A flat patch of one chemical character is easy to design against: match grease with grease, or charge with charge. The site here, on a CBS domain-containing protein from Actinomycetota, mixes both. Exposed aromatic rings sit beside acidic side chains, with a few basic residues at one edge, so a binder must bury rings and answer charges within the same small footprint. The binder is a nanobody, a single antibody domain that reaches its target mainly through three loops, CDR1 to CDR3. Every structure and every effect described here is computed, and no experiment has confirmed any of them. Numbering simply counts along each chain.

Target sequence: MFVQDIMVSDLVTIGPSASIADAAAVMLQKGTTSLFVTHSDKLLGIITDSDILYSVVAQGFAPTEHQIWEFMDFNPPIANPGMDILALISLMDRYRLTKLPVIEEGKLIGTVTLADIAAKLDLM

Starting nanobody: QVQLVESGGGLVQAGGSLRLSCAASGFTFGINSYHWYRQAPGKEREWVAAIAVGNDLTHYADSVKGRFTISRDNAKNTVYLQMNSLKPEDTAVYYCNVRVLVRPRIREMYWGQGTQVTVSS

This is the structural model for those sequences.
């Protein structure tokens, strides 16, 4: 079983110049704890609820006065369509993430989540 | 203690080139990414470019895309900014910013003191 068998093309993204407050609002609206930060279909990084909590709010920065590029992770773990599911699970555990971007030929093409893996395994 | 040493700034005529460098030392954990920022007089600090350490992904502000190139030498823990076709609007103090992974998903930021770039007409 490979990433391509469970990935979805529904992307929740945001631009790097949007505010931290905008990132939090999108997370709330979409029911997600992480966003892919993109420009022209290229993945620049990720921003998570933990980034907002620990790097912005806990440090006393105003979320409306700061932009996503200031706090995002520029070196997130990534998956590819041919990645084995066990390798994917190990990668998610190592980085404490439940959602990863799927990259093929430098382009963000999808999302894979721990919930999607669990749903697929339940059908087996 | 983490130290950042920036160099390469100066005065240059419009259309000219400069190469900035920033060497990082004194960190216990690996570098996650390198960044360049700039701040013109009376303006807010803005990001310019970033490069990840674990891959070759690079990112640029629209105002510098095609003119500036960020690169790194992981063996020397050094980031570079090659600035070509410089314009008076590029005049600013340029800051190196380094993100160091200290725990899973937790990064600390370190800033250089900045180097002045002045582009004359």
């Amino acid at each position: 079983m490979f990433v391509q068998d469970i990935m979805v093309s529904d992307l929740v993204t945001i631009g790097p110049s949007a505010s931290i407050a905008d990132a939090a609002a999108v997370m709330l609206q979409k029911g997600t704890t992480s966003l892919f930060v993109t420009h022209s279909d290229k993945l620049l990084g990720i921003i998570t609820d933990s980034d907002i909590l620990y790097s912005v709010v806990a440090q006393g920065f105003a979320p409306t006065e700061h932009q996503i590029w200031e706090f995002m992770d520029f070196n997130p773990p990534i998956a590819n369509p041919g990645m084995d599911i066990l390798a994917l699970i190990s990668l998610m555990d190592r980085y404490r993430l439940t959602k990863l971007p799927v990259i093929e030929e430098g382009k963000l093409i999808g999302t894979v989540t721990l919930a999607d893996i669990a749903a697929k395994l339940d059908l087996m | 203690q983490v130290q950042l040493v920036e160099s390469g700034g100066g005065l240059v005529q419009a259309g000219g080139s400069l190469r900035l460098s920033c060497a990082a030392s004194g960190f216990t954990f690996g570098i996650n990414s390198y960044h360049w920022y700039r701040q013109a007089p009376g303006k807010e600090r803005e990001w310019v470019a970033a490069i990840a350490v674990g891959n070759d992904l690079t990112h640029y502000a629209d105002s510098v895309k095609g003119r500036f190139t960020i690169s790194r030498d992981n063996a020397k823990n050094t980031v570079y900014l090659q600035m070509n076709s410089l314009k008076p609007e590029d005049t600013a103090v340029y800051y190196c910013n380094v993100r160091v992974l200290v725990r899973p998903r937790i990064r600390e930021m370190y800033w250089g003191q900045g180097t002045q770039v002045t582009v004359s007409s």

On the target, the rings include Phe61, Trp69, Phe71, Phe74 and Tyr95, the acids Asp51 and Asp73, and the basic residues Arg94 and Arg96. In the starting model, the binder's Arg107 forms salt bridges with Asp51 and Asp73, while several CDR2 residues lie against Phe74 and Asn75.

The first mutant carries L101R, in the binder's CDR3. Binding-wise, the L101R variant is predicted to be improved, and it becomes the best design so far. Leu101 has no steady contact with the target. Arg101 forms a salt bridge with target Asp73, hydrogen-bonds to the backbone of Asn75 and rests against Tyr95. The likely reason is charge: arginine can answer an aspartate that leucine cannot.

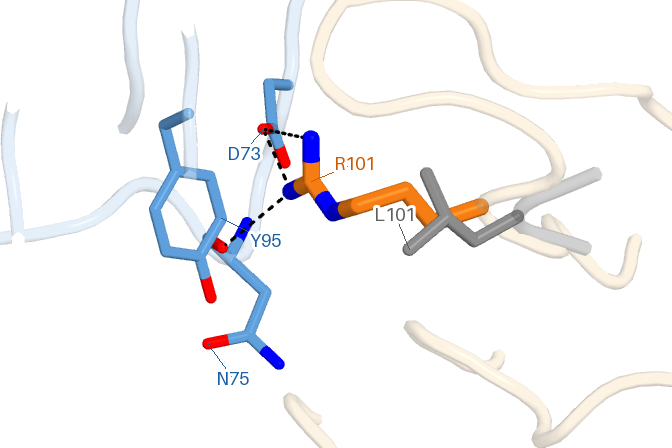
L101R in close-up, with the old side chain in gray, the new one in orange and target residues Asp73, Asn75 and Tyr95 in blue. The close-ups each come from a single predicted structure, whose polar contacts are dashed; the description keeps to bonds found in a majority of the models.

Next comes R105G, also in CDR3. In this model, R105G appears to leave the binder worse at binding the target, so Arg105 stays. That arginine pairs with target Asp49, hydrogen-bonds to Ser50 and lies against Arg96. Gly105 has only slight contact with Ser50 and Tyr95, probably because glycine has no side chain to offer.

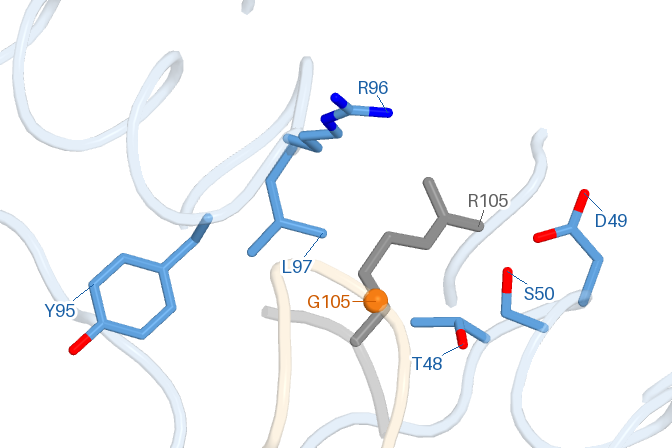
R105G in close-up, with target residues Asp49, Ser50, Tyr95 and Arg96.

The next mutant combines A52G/V53T in CDR2 with R101L in CDR3. For the A52G/V53T/R101L variant, the predicted binding affinity declines sharply, and none of the edits is kept. Ala52 loses its packing against target Asn75, Val53 loses a backbone hydrogen bond to the same residue, and Leu101 gives up the salt bridge with Asp73. Losing that charge pair plausibly contributes, but the three edits can't be separated.

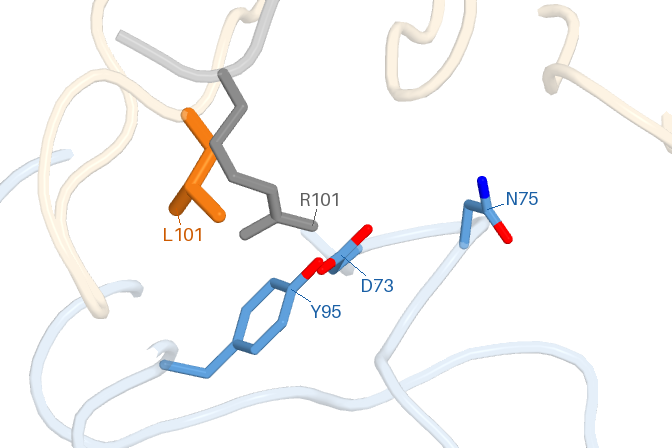
The R101L edit in close-up, with target residues Asp73, Asn75 and Tyr95.

P104A is a small trim in CDR3. P104A in the binder, when compared with the best design so far, produces looser predicted binding, so Pro104 remains. Both side chains lie against target Tyr95 and Arg96, so the contacts at this position don't explain the drop. Elsewhere, the binder's Arg99 loses a hydrogen bond to the backbone of Met72, and Met109 comes away from Phe71.

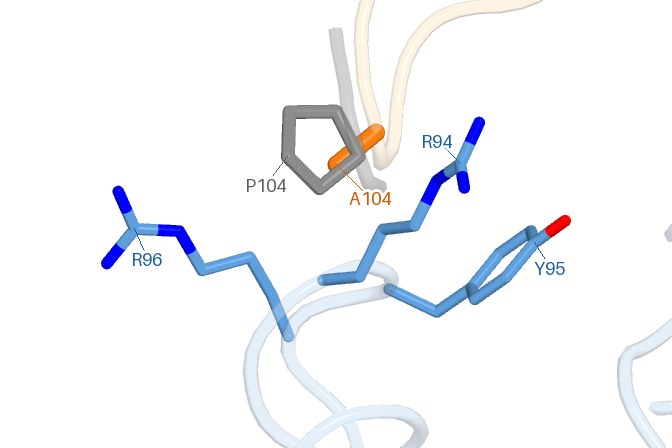
P104A in close-up, with target residues Arg94, Tyr95 and Arg96.

R105W/R107Y replaces two CDR3 arginines with aromatic residues. For the R105W/R107Y variant, the interface with the target is predicted to bind far worse, and both arginines stay. Arg107 holds Asp51 and Asp73 through salt bridges, and Arg105 pairs with Asp49. The model places neither new side chain with confidence, so their contacts can't be read. Neither ring carries a positive charge for those acids, which may matter, though the pair doesn't show which edit hurts more.

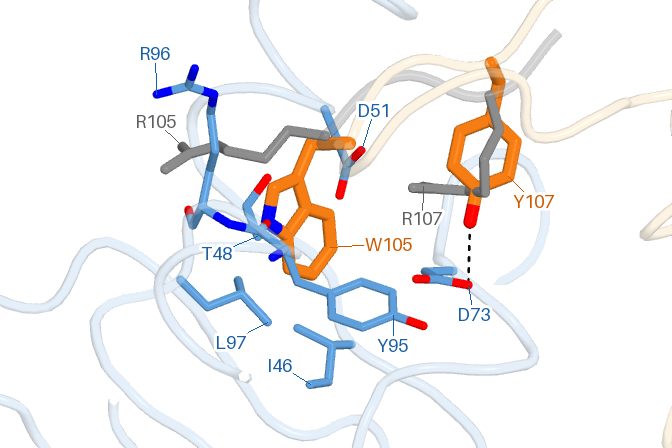
R105W/R107Y in close-up, with target residues including Asp51, Asp73, Tyr95 and Arg96.

R101H/R105K makes two gentler swaps in the same loop. Binding-wise, the R101H/R105K variant is predicted to be badly impaired, and the best design so far is unchanged. His101 still touches target Asp73 but forms no salt bridge, and Lys105 keeps Arg96 while losing Asp49 and Ser50. Histidine is a weaker positive charge than arginine, a possible part of the cause. The whole pose also shifts, so blame can't be assigned.

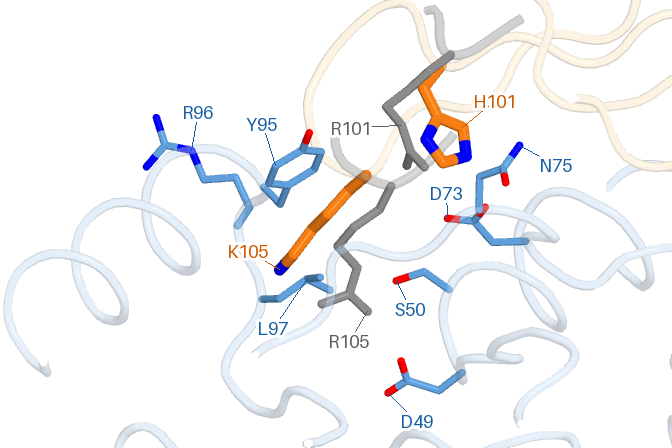
R101H/R105K in close-up, with target residues including Asp49, Ser50, Asp73 and Arg96.

R101H/R107A tries histidine again, now beside an alanine. In this model, R101H/R107A appears to leave the binder far worse at binding the target, and it is set aside. His101 again lies against Asp73 without a salt bridge, while Ala107 has no steady contact where Arg107 had paired with Asp51 and Asp73. The mutant thus loses positive charge facing the acids at two positions, a likely but shared cause.

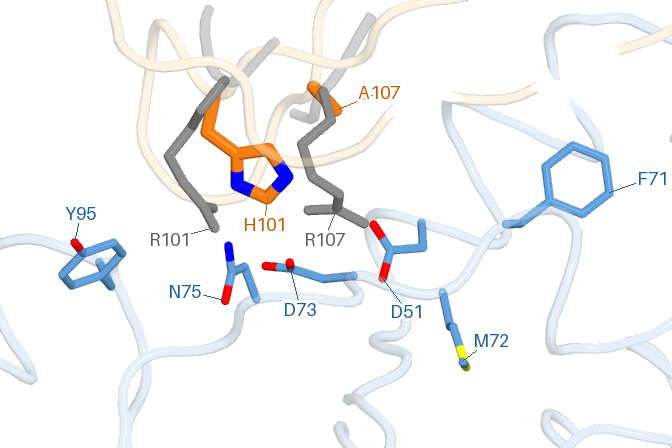
R101H/R107A in close-up, with target residues including Asp51, Phe71, Asp73 and Asn75.

V53A/R99F changes one residue in CDR2 and one in CDR3. For the V53A/R99F variant, the predicted binding affinity improves, and both edits are carried forward. Ala53 has no steady contact, and the backbone hydrogen bond from position 53 to target Asn75 is gone. Arg99, which had reached the Met72 backbone and Phe74, gives way to Phe99, which lies against Ser55 and Phe71. Ring-on-ring packing with Phe71 may help, but the pose shifts too, and neither edit is isolated.

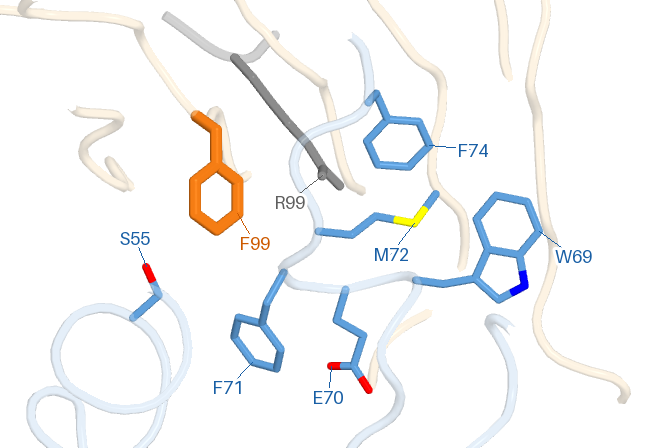
The R99F edit in close-up, with target residues including Ser55, Phe71, Met72 and Phe74.

A52M enlarges a small CDR2 side chain. A52M in the binder, when compared with the best design so far, produces far looser predicted binding, so Ala52 stays. Ala52 nestles against target Phe74. The model finds no reliable placement for Met52, so there are no new contacts to interpret; the extra bulk may simply not fit.

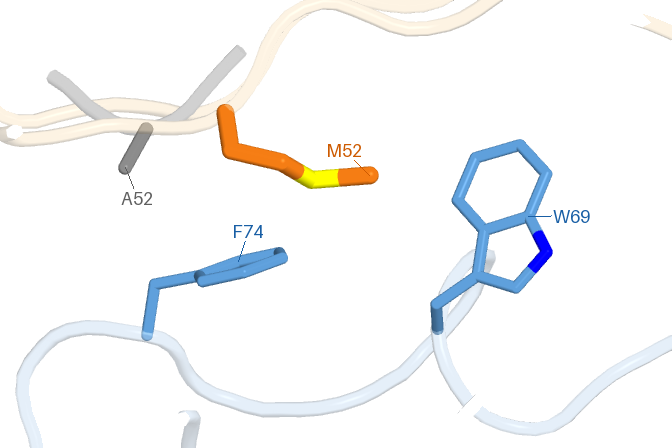
A52M in close-up, with target residues Trp69 and Phe74.

L57Y puts a ring at another CDR2 position. For the L57Y variant, the interface with the target is predicted to bind far worse, and Leu57 is retained. Leucine and tyrosine both pack against target Leu44 and Phe74, so the listed contacts leave this large drop unexplained.

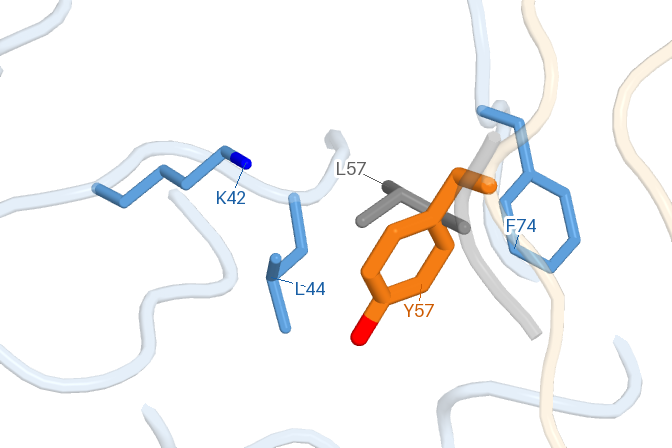
L57Y in close-up, with target residues Lys42, Leu44 and Phe74.

T58F/H59Q/R105W joins two CDR2 edits to one in CDR3. Binding-wise, the T58F/H59Q/R105W variant is predicted to be improved, and all three edits are carried forward. Phe58, like Thr58, only grazes target Trp69. Gln59 keeps packing on Trp69 but loses the hydrogen bond His59 made to it. Trp105 covers Tyr95 and Arg96, as Arg105 did in this pose, but without setting two positive charges close together. Relief of that repulsion is a reasonable guess, though the edits were not tried singly.

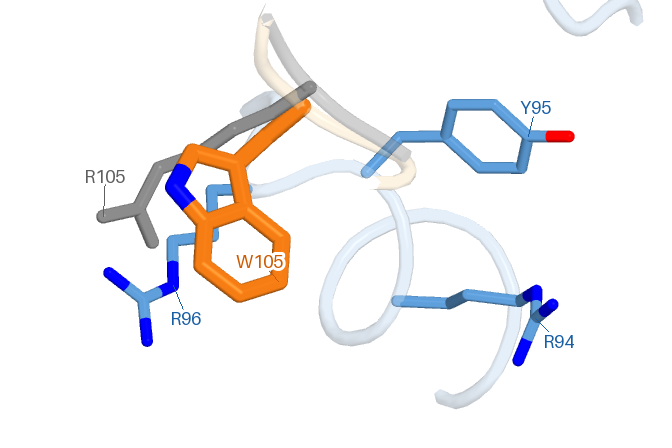
The R105W edit in close-up, with target residues Arg94, Tyr95 and Arg96.

S33V/N55L makes two polar positions greasy, one in CDR1 and one in CDR2. In this model, S33V/N55L appears to leave the binder far worse at binding the target, and neither edit is kept. Val33 holds Phe74 and adds Trp69. Leu55 packs on Phe74 but cannot replace the hydrogen bond Asn55 made to that residue's backbone, a plausible cost. The binder's Asn32 also loses its hydrogen bonds to Asp73 and the Phe74 backbone.

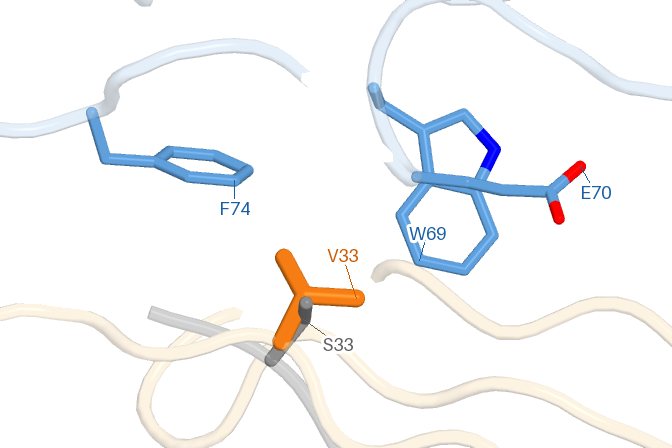
The S33V edit in close-up, the old binder laid onto the new pose, with target residues Trp69, Glu70 and Phe74.

N32T/F99R pairs a CDR1 edit with a return to arginine in CDR3. For the N32T/F99R variant, the predicted binding affinity declines, so Asn32 and Phe99 stay. Asn32 hydrogen-bonds to target Asp73 and the Phe74 backbone; Thr32 has no steady contact. Arg99 gains a hydrogen bond to the Glu70 backbone but gives up Phe99's packing on Ser55 and Phe71. Either loss could contribute.

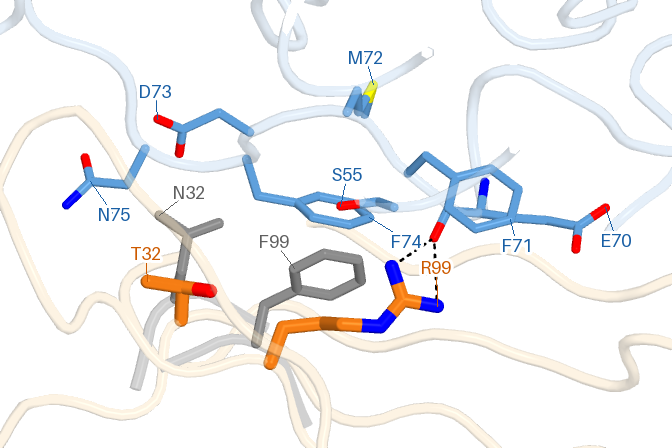
N32T/F99R in close-up, with target residues including Ser55, Phe71, Asp73 and Phe74.

Q59E/R107L edits CDR2 and CDR3 together. Q59E/R107L in the binder, when compared with the best design so far, produces looser predicted binding, and it is not adopted. Glu59 still packs on target Trp69, as Gln59 does. Leu107 touches Asp73, but an uncharged side chain cannot form Arg107's salt bridges with Asp51 and Asp73, which is the likelier source of trouble.

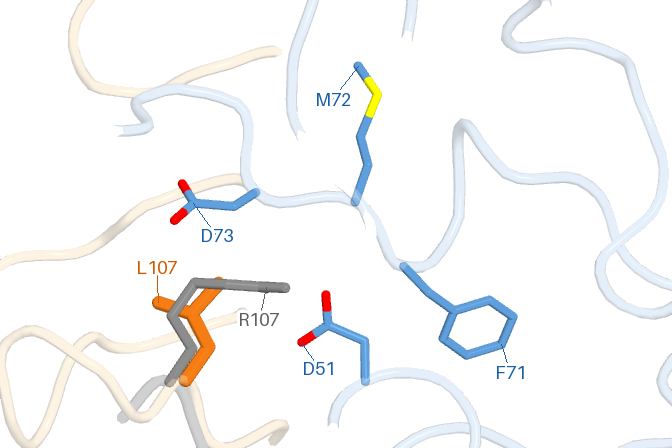
The R107L edit in close-up, with target residues Asp51, Phe71, Met72 and Asp73.

S33M tests a longer side chain in CDR1, on its own. For the S33M variant, the interface with the target is predicted to bind far worse, and Ser33 remains. Both residues touch Phe74, but with Met33 in place the binder's Asn32 loses its hydrogen bond to the Phe74 backbone and His35 loses its packing on that ring. Methionine's greater size may be disturbing its neighbors.

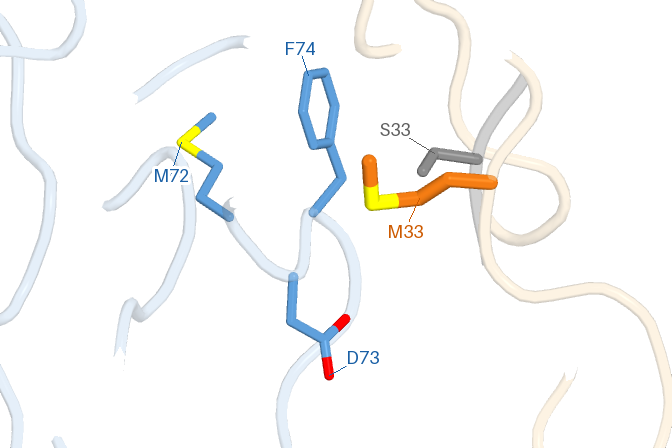
S33M in close-up, with target residues Met72, Asp73 and Phe74.

F58L/F99P trims a ring from CDR2 and another from CDR3. Binding-wise, the F58L/F99P variant is predicted to be impaired, and both phenylalanines stay. Leu58 loses even the slight touch on target Trp69, and Pro99 reaches nothing where Phe99 had packed on Ser55 and Phe71. The lost aromatic packing at 99 is a plausible factor, but the edits came together.

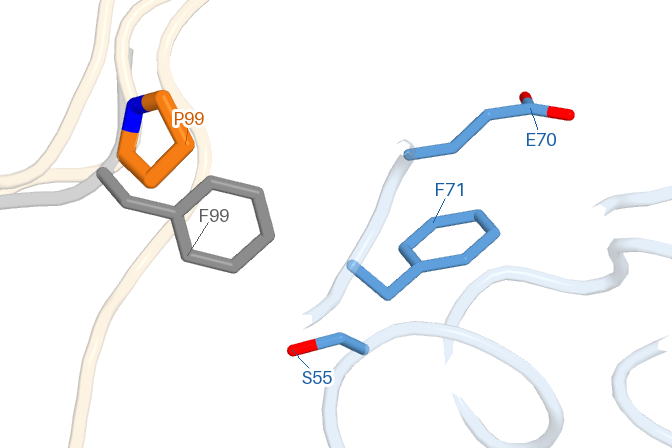
The F99P edit in close-up, with target residues Ser55, Glu70 and Phe71.

That was the last mutant. The best design overall is the one carrying L101R, V53A/R99F and T58F/H59Q/R105W, and its predicted binding is far better than the starting nanobody's.

Final nanobody: QVQLVESGGGLVQAGGSLRLSCAASGFTFGINSYHWYRQAPGKEREWVAAIAAGNDLFQYADSVKGRFTISRDNAKNTVYLQMNSLKPEDTAVYYCNVFVRVRPWIREMYWGQGTQVTVSS

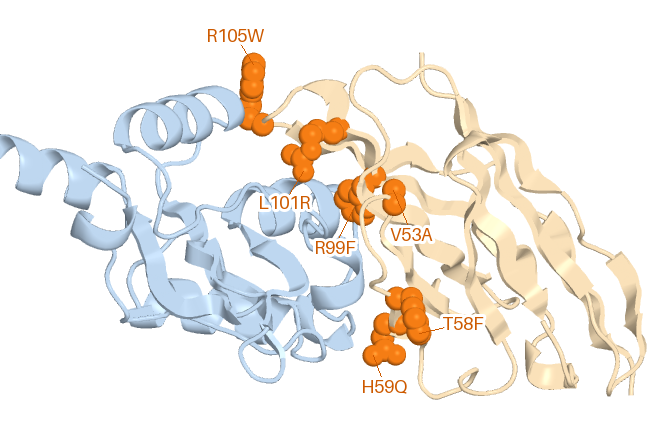
The whole final complex, with the target in pale blue, the binder in pale orange and the side chains that differ from the start as orange spheres.

What do the predictions favor for this target? First, positive charge in CDR3 facing the acids. Arg101 meets Asp73, and swapping leucine for arginine there helps on its own. Arg107 bridges Asp51 and Asp73; tyrosine, alanine and leucine all accompany losses there, though always alongside another edit. Histidine at 101 also appears only in losing pairs.

Second, rings where the target offers a surface for them. Phe99 against Phe71 appears in the better designs, and both replacements tried later, arginine and proline, come with declines, though never alone. Position 105 depends on context: glycine is worse by itself, while tryptophan appears in one poor pair and one improved trio. Beside it, Pro104 is worth keeping, even if the contacts don't say why.

Third, restraint around Phe74. Ala52 and Ser33 should stay small, since methionine is strongly unfavorable at either, and Leu57 should not become tyrosine. Asn32 and Asn55 supply polar side chains that hydrogen-bond to the Phe74 backbone, and are best left alone, though their replacements were tested only in pairs.

So the predictions favor arginines for the acids, aromatic side chains at 99 and, in the final setting, 105, and small or polar residues near Phe74. They advise against removing the charge facing Asp51 and Asp73, or adding bulk at 33 and 52.